User: The target is ChsH2 rubredoxin-like zinc ribbon domain-containing protein, from an Actinomycetes bacterium.

Target sequence: MSGLSVWRCESCGRRIFPRRELCPYCGGRTFAAERADRGIATQVTSHRGVGLACVRVGDDVTLLTRADPAVAMGSEVTLRVDGGAPVAEIP

Starting antibody Fv, numbered sequentially along each chain (H: heavy, L: light; target residues go unprefixed): VH: EVQLQQSGAELVRAGSSVKMSCKASGYTFTDSDINWVKQRPGQGLEWIGYILPSSGFTKYNEKFKGKTTLTVDKSSSTAYMQLRSLTSEDSAVYFCARTDFGGPVDIISYWGQGTTLTVSS VL: DIQMTQTTSSLSASLGDRVTISCRASQDISNDLNWYQQKPDGTVSLLIYYANKLQSGVPSRFSGSGSGTDYSLTISNLEQEDIATYFCQQDYSYPRTFGGGTKLEIK

The two are predicted to dock like this:
């Protein structure tokens, strides 16, 4: 499984996901990749039978992920990429 | 095992500068922030700032801008903090501590043993 | 800056007691609250992160609770090794800030 990366702006230190040409906070153009192996599910729902979670990584980044049914609000999760999309699972 | 080994105690004169070190081992140095924290005797903890070793980016607590300079040497996996224009207010224990990027949040998780600085007149 | 307040600066308790240490933030910090233990020799270690998550290797007699502006660290079945100063710390915004600490002593 491919690991998930978030992108640290080298001008202001804020992180983003996904990578963009310009930092939305400061307009900087250079980023460093940082591994994002785990997060906290802050919201959980489903859409047409597919589990979804908002997962927080650090203080800057929240991801919308596909989520295993076991993932609940407040869960610590592992993160991976499946087919280009982030997925959250119970460790 | 993650370890942060800090340099030894310093006794320095007021008005001078000091540079202390924090050597990291047990993890990939460029995949974390190194934070610095001040503790005056019998008092609480103050966050000084962090440095991102991969790029050298620094973020400082405004209170410590002008007093401190954070640097790294990637080849030796060592972070440095320099304090300038020392006064008695700078006498404290200084910790380095790692932010755990592999974890779920921006946790300051692993702390060095601290470096005691005593500033004499 | 977000102020973190621990109104109890020192606390005495007996072995086996249940102890609760309080921490209040000057604004809602959305569970971005960590607890640290500083042993008498000066060693600092993480106990709790994200208000209620137990750090690996920390005994289960430690627990965290709270939300919004009010948070607590609870130590059940107090042991001699728990003599330490306990600090809360917020990760919600920069600068990171700490509470003033609560020193725990055994009677």

Expert: All structures and binding effects here are computed, not measured.

User: For round one, is H:F57->L with L:Y50->I and L:R96->Y worth synthesizing for tighter binding?

Expert: No, it is predicted to bind far worse, with no reliable pose. In the starting design, H:F57 rests against S11, C12 and G13, L:Y50 covers I40, and L:R96 forms a salt bridge with D59. Losing two broad rings and a charge pair is plausibly costly, but their shares cannot be separated.

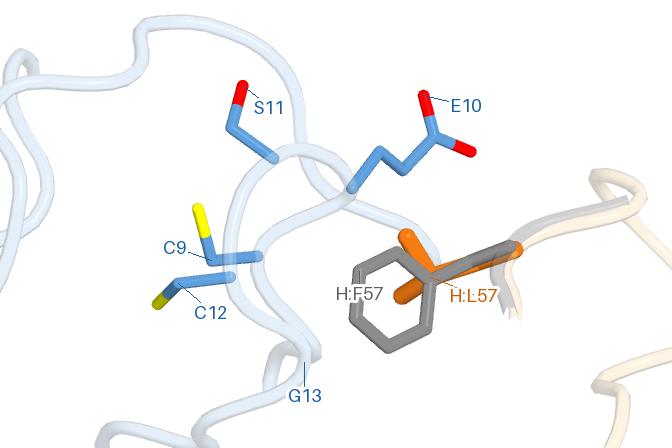
H:F57->L overlaid on the earlier pose near target C9 to G13, with the old side chain gray, the new orange and the target blue. Here and below, any dashes link polar atoms that lie close in one sampled model; a bond that most other predictions lack is treated as absent in the text.

User: Does L:Y92->R gain or lose affinity?

Expert: It gains predicted affinity and becomes the incumbent. In CDR-L3, the tyrosine has no stable contact, while the arginine sits near R56. Like charges should repel, so the contacts do not explain the gain.

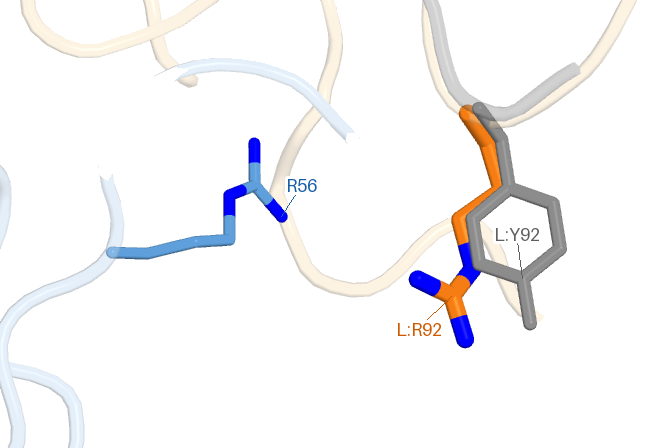
L:Y92->R beside target R56.

User: What is the effect of H:S55->D, L:S30->D and L:D91->V?

Expert: Negative, strongly so in the prediction, which gives no dependable pose. In the incumbent, H:S55 lies against E10, L:S30 has no lasting contact and L:D91 grazes D59. An aspartate beside E10 could be repelled, but no single substitution can be blamed.

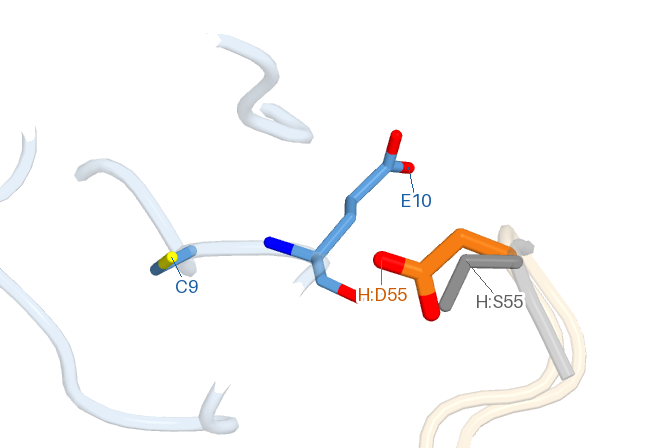
H:S55->D overlaid on the earlier pose near target C9 and E10.

User: Can H:D33->E, H:G103->L and L:R92->Y out-bind the incumbent?

Expert: No, the variant is predicted to fall far short, and its placement is uncertain. It lengthens the acid that pairs with R8, undoes the favorable arginine, and adds bulk where H:G103 skims R38, V57 and G58. Any of these could contribute.

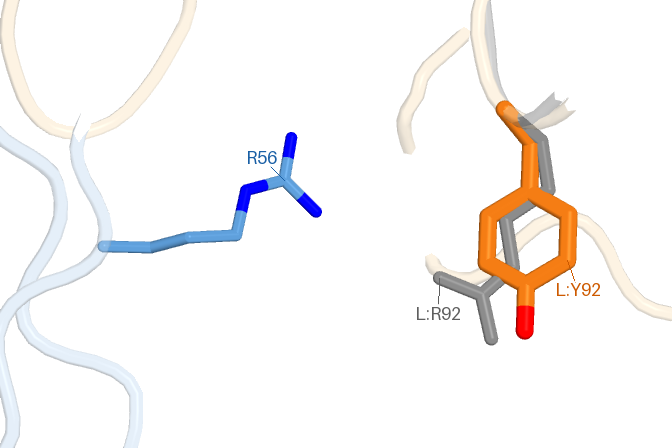
L:R92->Y overlaid on the earlier pose near target R56.

User: Is H:S55->D with H:G103->S worth making?

Expert: No, predicted binding is far weaker, without a trustworthy pose. The aspartate again replaces a serine next to E10, and CDR-H3 loses a flexible glycine. Repulsion or loop strain might matter, but neither substitution is isolated.

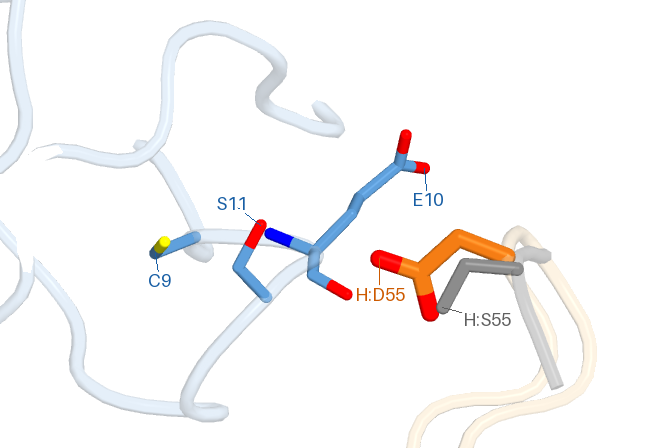
H:S55->D overlaid on the earlier pose near target C9, E10 and S11.

User: Does affinity rise or fall with H:D33->N, H:L52->A and H:S55->D?

Expert: It rises in the model, making this the incumbent. The salt bridge to R8 passes from H:D33 in CDR-H1 to H:D55 in CDR-H2, despite nearby E10. H:N33 only brushes R15, and H:A52 scarcely reaches R8, which the leucine packs against. H:Y50 loses its hydrogen bond to R8, and H:P104 its packing on G39 and I40. Perhaps removing the old acid and the leucine's bulk frees R8 to meet H:D55, which would explain why that aspartate fares differently here.

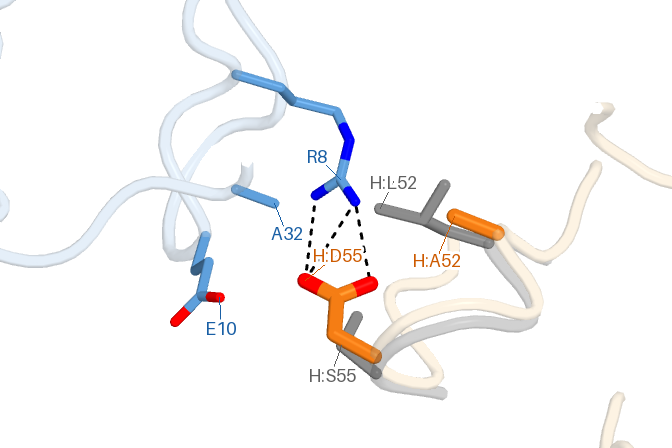
H:S55->D and H:L52->A near target R8, E10 and A32, with the old binder overlaid on the new pose.

User: What is the effect of H:D100->E?

Expert: Neutral, as predicted, so the incumbent stays. In CDR-H3, the aspartate packs and forms a salt bridge with R38, while the longer glutamate finds no steady partner. That bridge seems dispensable.

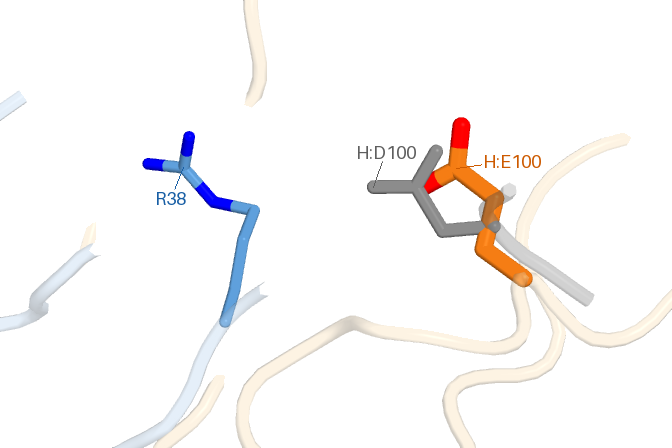
H:D100->E near target R38.

User: Can H:S54->Q beat the incumbent?

Expert: No, it is a predicted tie. This CDR-H2 position trades a glancing contact with R8 for equally light ones with A32 and A33, probably too little to matter.

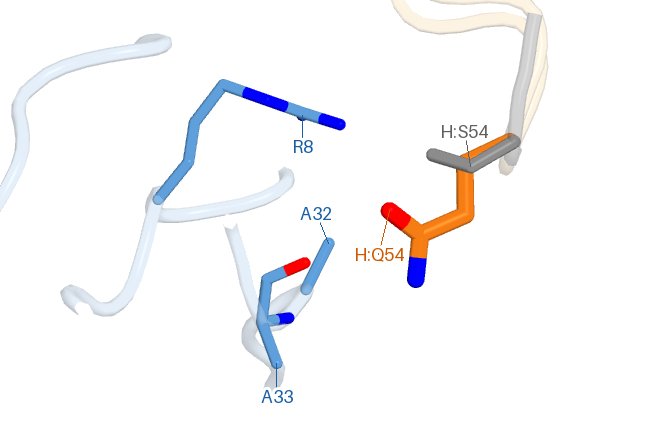
H:S54->Q near target R8, A32 and A33.

User: Should I synthesize H:D106->S with L:Y94->P?

Expert: No, it is expected to bind far worse, and no convincing pose emerges. Serine cannot keep the salt bridge from H:D106 to R15. L:Y94 only grazes D59, but proline could distort CDR-L3, so the lost bridge need not be the cause.

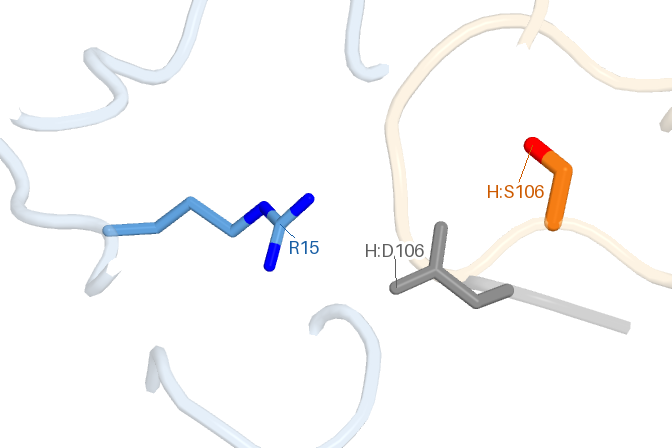
H:D106->S near target R15.

User: Do H:V105->F and L:D91->Y gain or lose affinity?

Expert: Neither; predicted affinity is about unchanged, and the incumbent stays. H:V105 hardly reaches R38, whereas the phenylalanine packs against I40, R56 and G58. L:Y91 brushes D59 just as the aspartate does. The extra packing brings no evident net benefit.

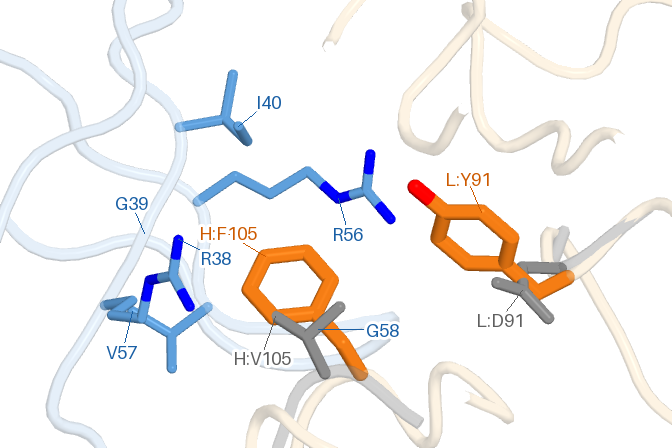
H:V105->F and L:D91->Y near target R38 to I40 and R56 to G58.

User: How do H:N33->E and L:Y49->F affect binding?

Expert: Negatively, by a large predicted margin, with no reliable pose. Framework residue L:Y49 packs against E76 and hydrogen-bonds to it, and phenylalanine lacks the necessary hydroxyl. Glutamate restores a negative charge where H:N33 skims R15, and might compete with H:D55 for R8. Either could be responsible.

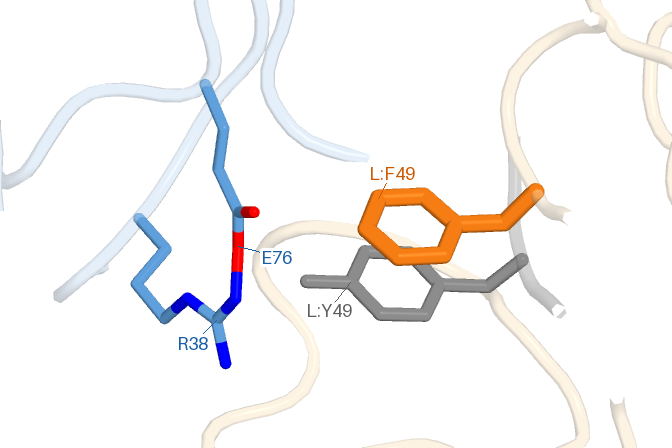
L:Y49->F near target R38 and E76.

User: Can H:T30->D with L:D91->V out-bind the incumbent?

Expert: Yes, it is predicted to, and it takes over. Neither position changes its contacts: H:30 has no steady partner and L:91 just brushes D59. Elsewhere, H:F101 gains packing on E34, H:P104 regains G39, and H:G102 forms a backbone hydrogen bond with R35, while the salt bridges from H:D100 to R38 and H:D106 to R15 disappear. The benefit may be indirect, through a resettled CDR-H3, and cannot be assigned to either substitution.

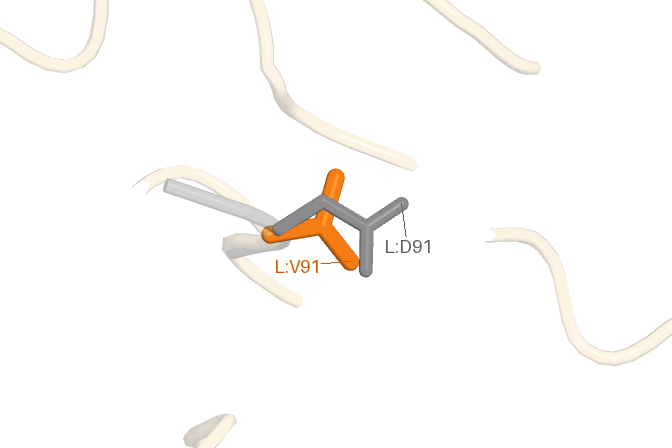
L:D91->V, with no target residue close enough to draw.

User: Is the variant with H:D31->T, L:S30->D and L:Y94->R worth synthesizing?

Expert: No, its predicted binding is far worse. L:D30 and L:R94 turn light contacts into salt bridges with R56 and D59 respectively, and H:F101 picks up V57. However, L:R94 also approaches the positive R14 and R15, and H:T31 loses the aspartate's bridge to R35. The H:G102 backbone bond to R35 goes too, as does L:K53 packing on I40 and E76. Repulsion and a looser hold on R35 may outweigh the new pairs.

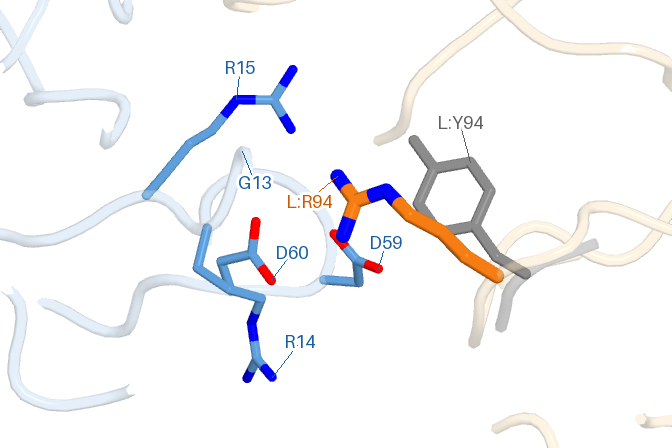
L:Y94->R near target G13, R14, R15, D59 and D60.

User: Does affinity go up or down with L:S30->G, L:R92->M and L:R96->K?

Expert: Down, in the prediction. L:G30 still grazes R56, L:K96 keeps the bridge to D59, and L:M92 leaves R56 to brush D59. Relieving that like-charge contact looks helpful, but it removes the arginine favored in round two, and H:G102 loses its backbone bond to R35. Both may contribute.

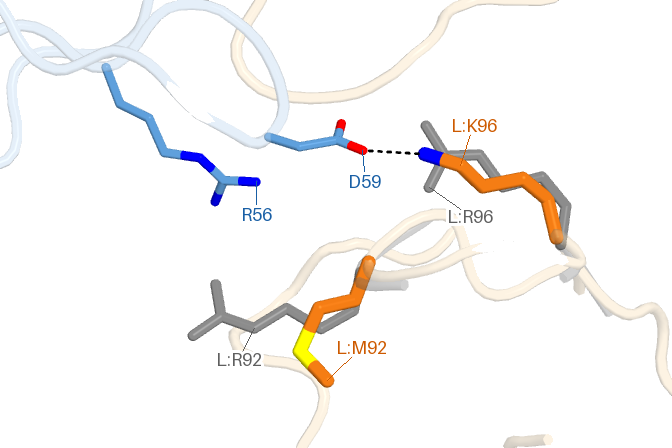
L:R96->K and L:R92->M near target R56 and D59.

User: What is the effect of H:D100->E with H:G103->S?

Expert: Positive, as modelled, giving a new incumbent. H:D100 has no steady contact by now, whereas the glutamate reaches R35 for a salt bridge. H:S103 skims R38 as the glycine does, and H:G102 loses a backbone bond to D37. The glutamate alone is neutral in round seven, so its value may depend on the serine or the resettled loop.

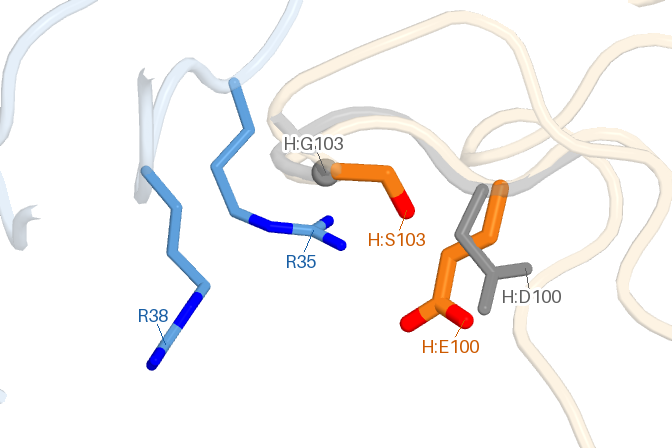
H:G103->S and H:D100->E near target R35 and R38.

User: Which design is best overall?

Expert: That last incumbent, predicted to bind far better than the start, with a confidently modelled interface. It carries H:T30->D, H:D33->N, H:L52->A, H:S55->D, H:D100->E, H:G103->S, L:D91->V and L:Y92->R.

Final sequence: VH: EVQLQQSGAELVRAGSSVKMSCKASGYTFDDSNINWVKQRPGQGLEWIGYIAPSDGFTKYNEKFKGKTTLTVDKSSSTAYMQLRSLTSEDSAVYFCARTEFGSPVDIISYWGQGTTLTVSS VL: DIQMTQTTSSLSASLGDRVTISCRASQDISNDLNWYQQKPDGTVSLLIYYANKLQSGVPSRFSGSGSGTDYSLTISNLEQEDIATYFCQQVRSYPRTFGGGTKLEIK

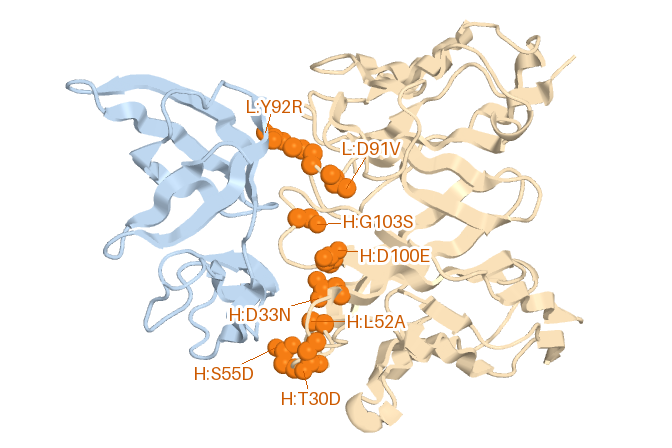
The final complex, with the target pale blue, the binder pale orange and side chains changed from the start as orange spheres.

User: What does this target want from a binder?

Expert: The predictions favor acids facing its arginines: H:D31 and H:E100 at R35, H:D55 at R8 with a hydrogen bond from H:S54, and L:D32 at R56. Opposite D59 they favor the positive L:R96, and they prefer arginine at L:92 for unexplained reasons.

The best model also places aromatic rings on the target: H:F57 on S11 to G13, H:F101 on E34 and R35, L:Y50 on I40, and L:Y49 on E76, using its hydroxyl. L:K53 packs on I40 and E76 and bonds to the G74 backbone. CDR-H3 makes backbone hydrogen bonds from H:G102 to R35 and R38 and from H:P104 to G58, with the proline covering R38 to I40.

The predictions disfavor variants that strip away the rings, loosen the hold on R35, put glutamate at H:33, or put arginine or proline at L:94, though all this evidence comes from combined substitutions. Added salt bridges or packing do not guarantee a predicted gain, and H:D55 is favored only alongside H:N33 and H:A52.